A binder for this site on an integron cassette protein, Hfx-Cass5 from Alteromonadales, faces a mixed chemical problem. Helices present histidines, lysines and an aspartate beside hydrophobic side chains, while the surrounding loops offer a tryptophan and exposed backbone groups. The binder must cover the nonpolar surface without leaving the polar groups buried and unpaired.

The target sequence is: MELIERVEVLENGQLILVLASGGNSSYQYIYREAAEVKWDSNLKAFTSPPPREWSHSDWFHHILKVAKNCNINLATNNQTTWVNIPTDVKNGMLVDKNT

The starting binder is a nanobody of 126 residues: DVQLVESGGGLVQAGGSLRLSCAASGFTSSGGLMYWGRQAPGKGREWVSGIGSEGNGAAYASSVKGRFTISRDNAKNTLYLQMNNLKPEDTALYYCVKLRVLYDEDSGIVPVDDYWGQGTQVTVSS

Residues are numbered sequentially along each chain, not by an antibody scheme, and all mutations are in the binder. Every structure and binding outcome here is a prediction, with no measured affinity behind it.

At the start, the binder's CDR1 and CDR2 loops meet target W54, D58 and H62, and CDR1 also reaches the target's C-terminal tail. CDR3 runs across target H61, K65 and K68 toward T76 and L94. Each round mutates the best design so far and is compared with it.

## Round 1: G31E/I109T

With G31E in CDR1 and I109T in CDR3, computed binding goes down. Binder G31 only grazes target K97, whereas I109 packs against target F60 and L94 and hydrogen-bonds through its backbone to T76. The mutant has no reliable pose. Threonine may cover that hydrophobic patch poorly, but the two mutations cannot be judged separately, and both are dropped.

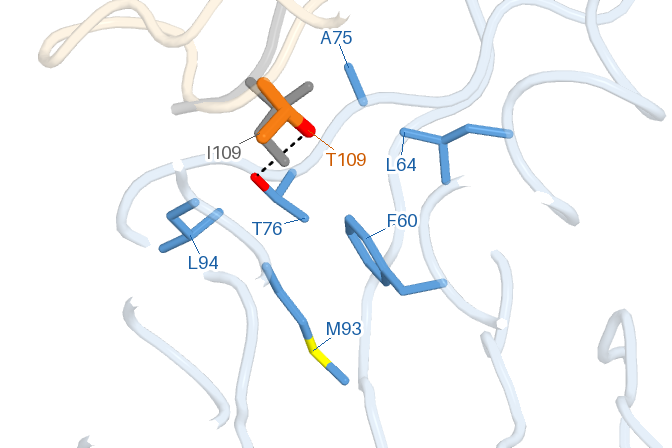
I109T near target F60, T76 and L94, with the old side chain in gray, the new one in orange and target residues in blue. The close-ups each come from a single predicted structure, whose polar contacts are dashed; the text follows the consensus of the predictions, so the two can differ.

## Round 2: G32R

G32R, in CDR1, leaves computed binding about level. The arginine packs against target K97, which the glycine hardly reached. Elsewhere, binder D114 loses its salt bridge to target K68, and binder P111 and Y115 lose contact with target N73 and N98, respectively. Gain and losses may cancel, and the starting design stays.

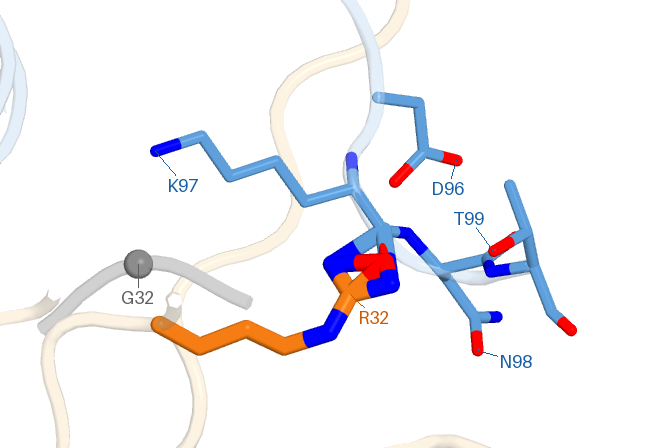
G32R beside target D96, K97, N98 and T99.

## Round 3: V112E

The CDR3 mutation V112E lowers computed binding. The valine hydrogen-bonds to target K68 through its backbone, and a glutamate might seem a natural partner for that lysine. Yet the mutant cannot be placed with confidence, so the contacts offer no explanation. A nearby opposite charge does not guarantee a salt bridge, and the valine is kept.

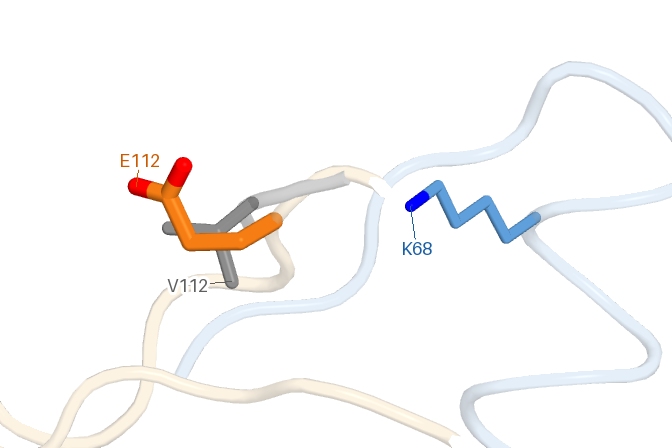
V112E next to target K68.

## Round 4: G31N/V101F

Computed binding goes up with G31N/V101F. In CDR1, N31 packs against target K97, which glycine only brushed. In CDR3, the valine packed on target H61 alone, while F101 spans H61, L64 and K65 and makes a backbone hydrogen bond to target N98. An aromatic ring plausibly suits this surface of histidine, leucine and the hydrocarbon stem of a lysine.

The rest of CDR3 adjusts. Binder R100 gains a backbone hydrogen bond to target K65, V110 meets target A75, and P111 trades target N73 for L64. Binder L99 leaves target H61, and V112 loses its bond to target K68. Neither mutation can take sole credit, and both enter the best design so far.

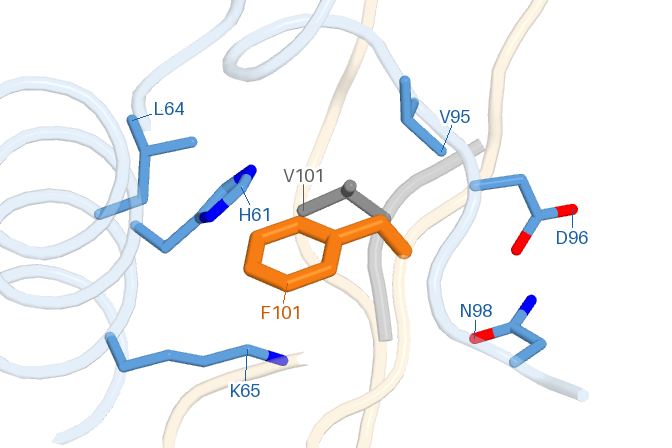
V101F among target H61, L64, K65 and N98.

## Round 5: R100Y

R100Y, in CDR3, sends computed binding sharply down. The arginine packs against target N98 while its backbone bonds to target K65. Tyrosine has the same backbone groups, but this mutant settles into no dependable pose. The long, flexible arginine may help position the loop in a way that a rigid ring cannot, and it stays.

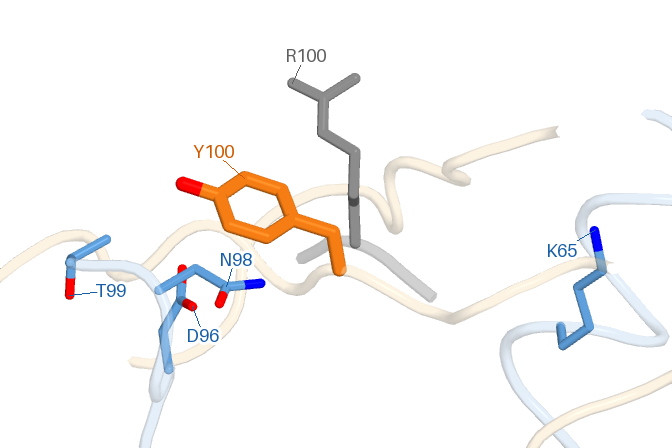
R100Y with target K65, D96 and N98.

## Round 6: G55T

After G55T in CDR2, computed binding rises. The glycine had no consistent contact with the target, and the threonine only skims target E53. Binder Y35 also gains packing against target H62. These small changes hardly explain the result, although replacing a flexible glycine could steady the loop. T55 is carried forward with N31 and F101.

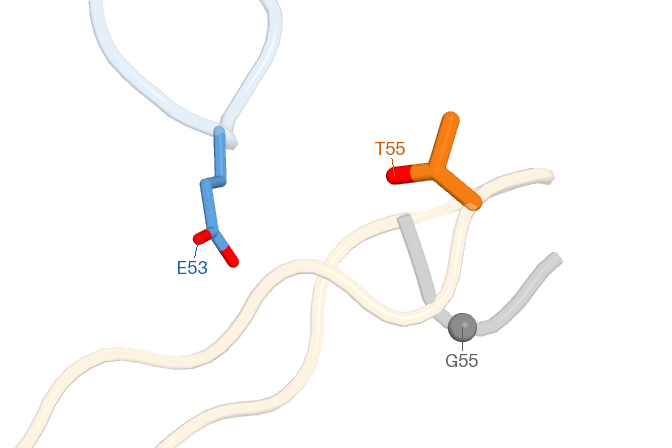
G55T near target E53, with the old binder laid onto the new pose.

## Round 7: P111N

Computed binding falls steeply with P111N. This CDR3 proline lies against target L64, K65 and K68, whereas asparagine holds no lasting contact. Binder F101 also leaves target L64 and K65, and R100 loses its bond to K65. New hydrogen bonds from binder T28 to target T99 and from binder V112 to target K68 do not compensate. Proline probably both supplies nonpolar surface and shapes the loop for its neighbors, and it is retained.

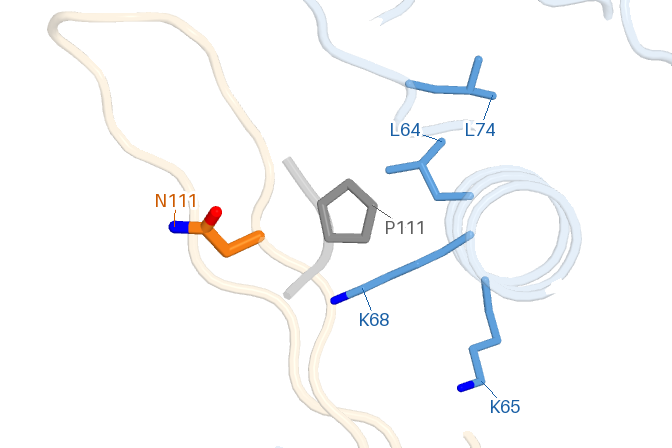
P111N facing target L64, K65 and K68.

## Round 8: G50I

G50I, at the start of CDR2, brings computed binding down. Isoleucine packs against target W54, which glycine scarcely touched, and binder L33 gains contact with target D58. However, binder W47 loses target H62, and R100 loses its bond to target K65. The added bulk may keep the two surfaces from seating properly, so the glycine remains.

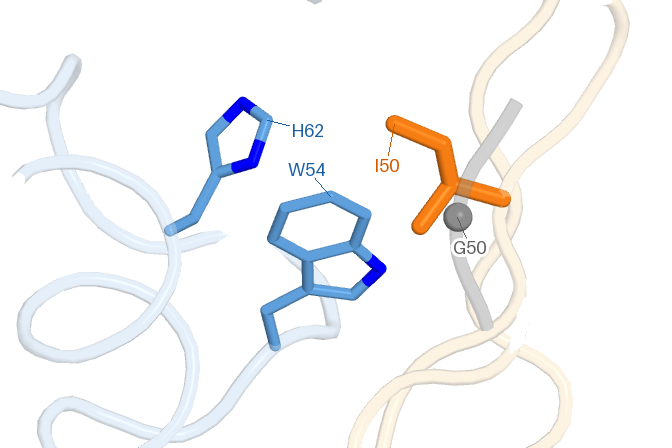
G50I beside target W54 and H62.

## Round 9: N31Q/I109Y

The pair N31Q/I109Y reduces computed binding. Glutamine only grazes target K97, where asparagine packed. Tyrosine keeps target F60 and L94, adds L64, and hydrogen-bonds to H61 and the backbone of M93, but gives up the bonds that I109 made to target T76. Binder V110 leaves target A75, and P111 shifts from target L64 and K65 to N73. The larger ring may displace this stretch of CDR3, though Q31 could share the blame. Neither mutation is kept.

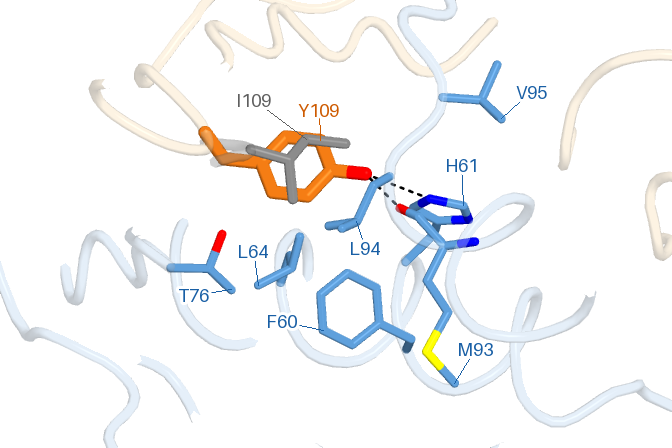
I109Y among target F60, H61, T76, M93 and L94.

## Round 10: N31Q/D114Y

A large drop in computed binding follows N31Q/D114Y. Before the change, binder N31 packs against target K97, and D114 in CDR3 forms a salt bridge with target K65. Afterward, no trustworthy pose emerges. Removing the lysine's charged partner is a plausible cause, but D114Y is not tested alone, and the pair is discarded.

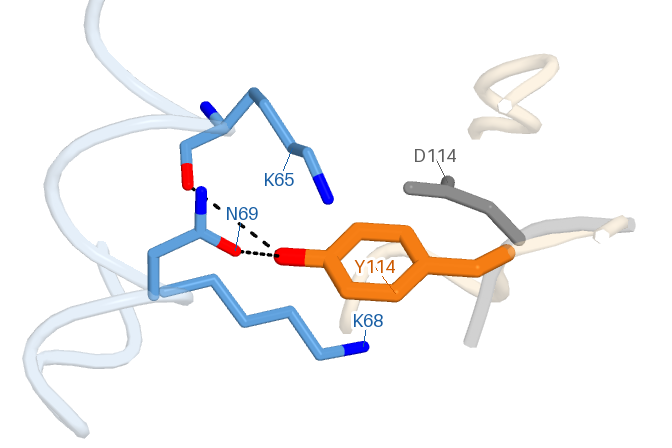
D114Y near target K65, K68 and N69.

## Round 11: G50F/L99W

With G50F/L99W, computed binding goes far down. Binder G50 lies at the edge of target W54, and L99 in CDR3 packs against target K65. The mutant's placement is too uncertain to assign new contacts. Either large ring could crowd the interface, and crowding at position 50 would agree with round 8. The smaller residues stay.

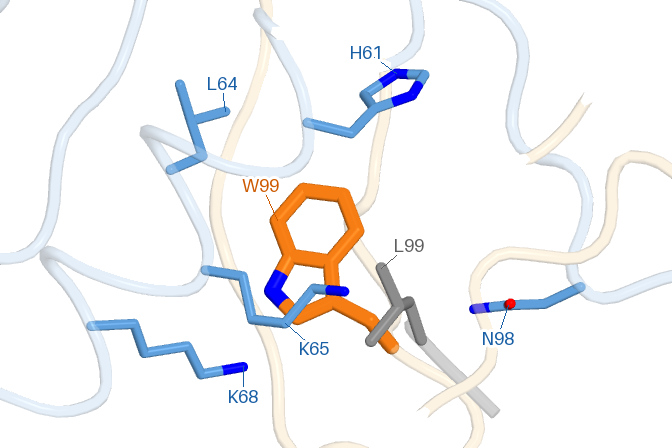
L99W near target H61, L64, K65 and K68.

## Round 12: Y35H

Y35H, in CDR1, weakens computed binding. The tyrosine hydrogen-bonds to target H62 and packs against H62 and K65, while histidine makes no stable contact. Binder L33 gains target D58 and H61, and N31 bonds to the backbone of target T99, but V110 loses target A75. Histidine is aromatic and can form hydrogen bonds, yet it seems too short to replace tyrosine, which is kept.

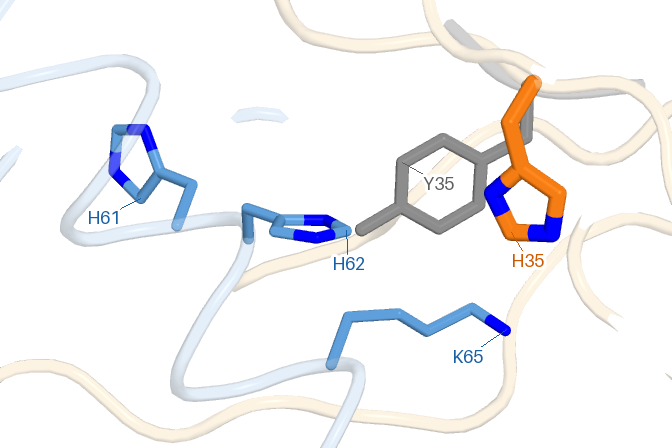
Y35H opposite target H61, H62 and K65.

## Round 13: N31I

Computed binding declines with N31I. Isoleucine fails to hold the asparagine's contact with target K97. Binder Y35 also loses target K65 and V110 loses target A75, although L33 gains target D58. Because this mutation stands alone, it shows that the predictions prefer asparagine to isoleucine here, perhaps because a branched hydrophobic side chain fits poorly beside the target's polar tail. N31 stays.

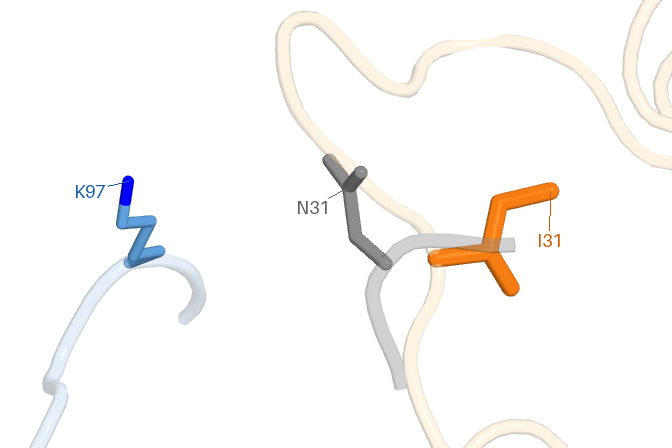
N31I next to target K97.

## Round 14: F27N/I109T

F27N/I109T cuts computed binding severely. Binder F27 in CDR1 only brushes target N98 and T99, and asparagine still brushes T99. At position 109, threonine packs against target L64 and bonds to the backbone of M93, replacing the isoleucine's contacts with F60, T76 and L94. Binder R100 and F101 lose target K65, and V110 loses target A75. As in round 1, suspicion falls on I109T, but F27N could also disturb the shape of CDR1. Both are set aside.

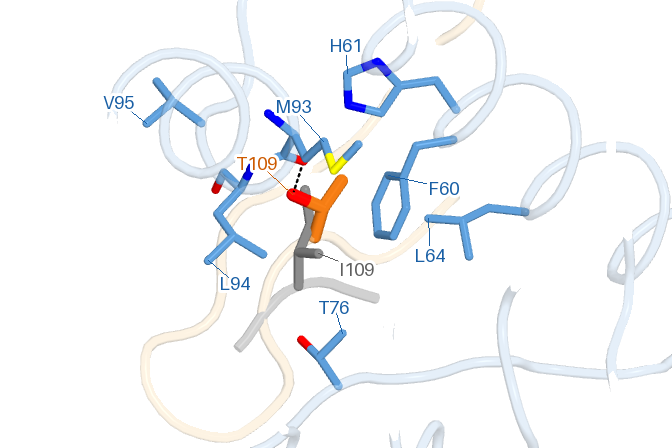
I109T with target F60, L64, T76, M93 and L94.

## Round 15: Y35S

Under Y35S, computed binding drops a long way. Serine keeps a hydroxyl but none of the tyrosine's contacts with target H62 and K65. Binder R100, F101 and P111 all lose their hold on K65 too, while L99 picks up target H61. Together with Y35H, this suggests that the position needs the full reach of tyrosine, with the shorter replacement costing more. Y35 is retained.

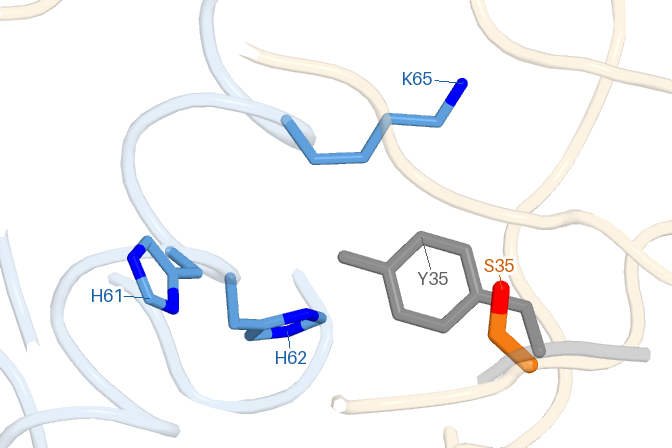
Y35S opposite target H61, H62 and K65.

## Round 16: G50L

G50L produces a steep fall in computed binding. Like isoleucine, leucine packs against target W54 where glycine made only glancing contact, and binder P111 loses target L64. That loss alone hardly accounts for the size of the fall. Still, isoleucine, leucine and, in a pair, phenylalanine have all fared worse, which suggests there is little room for a bulky side chain. G50 stays.

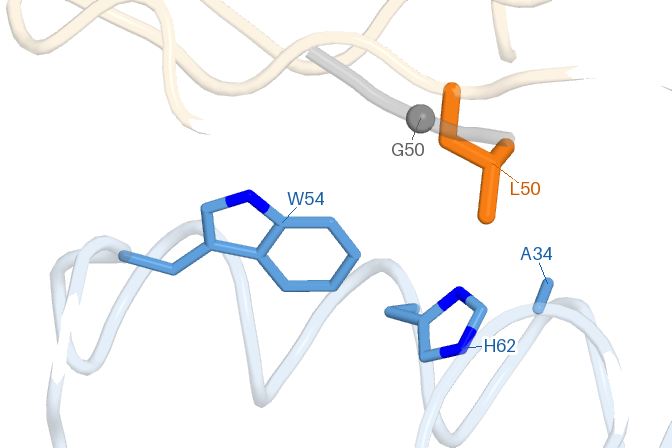
G50L between target A34, W54 and H62.

## Round 17: S53N

Computed binding goes down with S53N in CDR2. Serine hydrogen-bonds to target D58 through both its backbone and its side chain, whereas asparagine keeps only the backbone bond. Binder I109 also loses its backbone-to-backbone bond with target T76. The short hydroxyl probably sits at a distance from the carboxylate that the longer amide cannot match, and serine is kept.

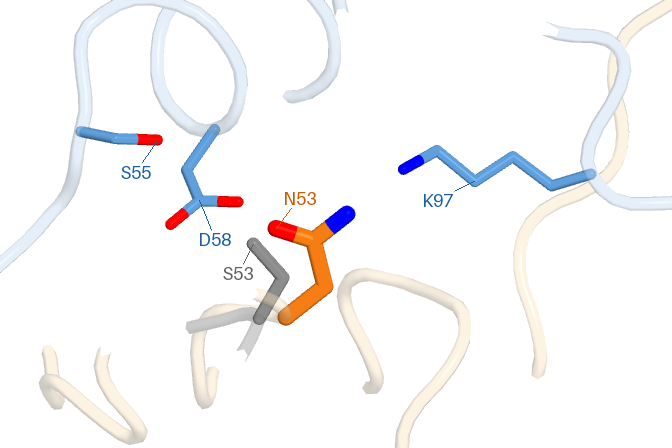
S53N near target S55, D58 and K97.

## Round 18: F101E

F101E drives computed binding strongly down. The phenylalanine covers target H61, L64 and K65, and the glutamate variant yields no convincing pose. Although K65 is positively charged, this position appears to need nonpolar surface, which both valine and phenylalanine provide. Burying a carboxylate there would probably be costly, and F101 remains.

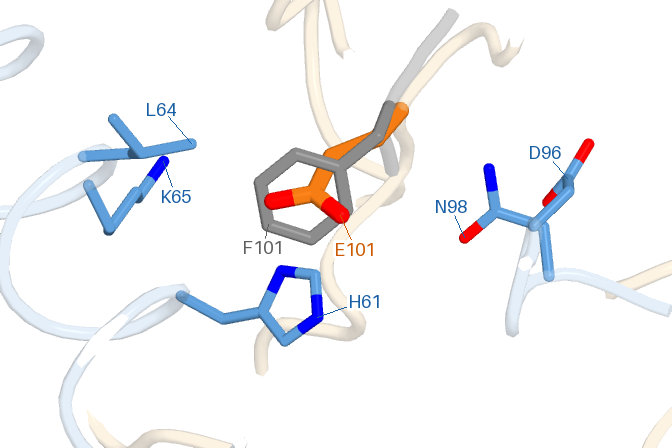
F101E among target H61, L64 and K65.

## Round 19: V110T

With V110T in CDR3, computed binding goes up. Threonine keeps the valine's packing against target A75 and adds a hydrogen bond to the backbone of target L74. The two side chains have nearly the same shape, so exchanging a methyl for a hydroxyl probably adds a polar partner without disturbing the fit. The mutation is kept.

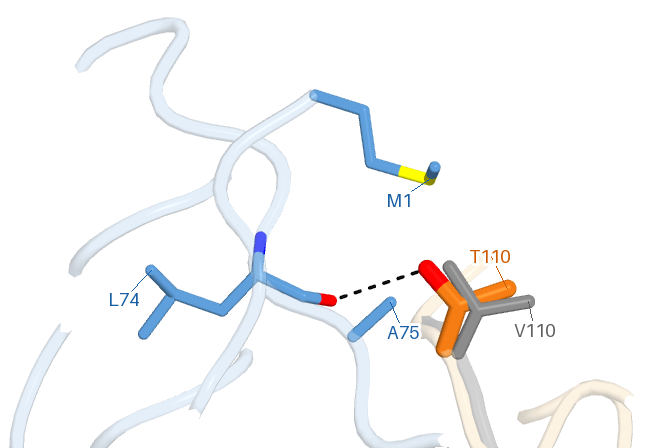
V110T beside target L74 and A75.

## What this target wants from a binder

The best design overall carries G31N/G55T/V101F/V110T. Its computed binding is far above that of the start, and its predicted interface is moderately confident.

Its sequence is: DVQLVESGGGLVQAGGSLRLSCAASGFTSSNGLMYWGRQAPGKGREWVSGIGSETNGAAYASSVKGRFTISRDNAKNTLYLQMNNLKPEDTALYYCVKLRFLYDEDSGITPVDDYWGQGTQVTVSS

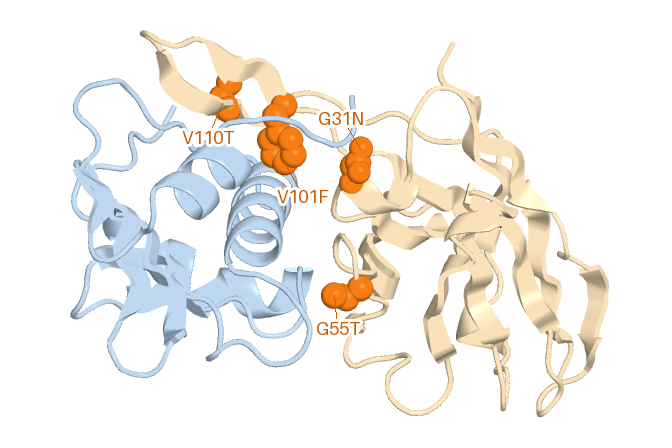
The final complex, with the target in pale blue, the binder in pale orange and side chains that differ from the start as orange spheres.

The predictions favor a binder that surrounds target K65 and its helix. Binder F101 and P111 supply nonpolar rings against target L64 and K65, with L99 packing alongside, and Y35 reaches target K65 while hydrogen-bonding to H62. Arginine is preferred to tyrosine at binder position 100, whose backbone bonds to that lysine. In the final model, binder D114 and D113 form salt bridges with target K65 and K68, respectively.

On one flank, binder I109 covers target F60 and L94 and pairs its backbone with T76, though it was only ever mutated together with another position. Beside it, T110 offers a small polar side chain to the target's backbone. On the other flank, the models favor serine at binder position 53 for target D58 and glycine at 50 near target W54. They also favor asparagine over isoleucine at 31 and, for less clear reasons, threonine over glycine at 55.

The changes to avoid, by these predictions, are bulk at binder position 50, a shorter side chain at 35, loss of the proline at 111, and glutamate at 101 or 112, however close the target's lysines lie. A new contact tends to help computed binding only when the main existing ones survive it.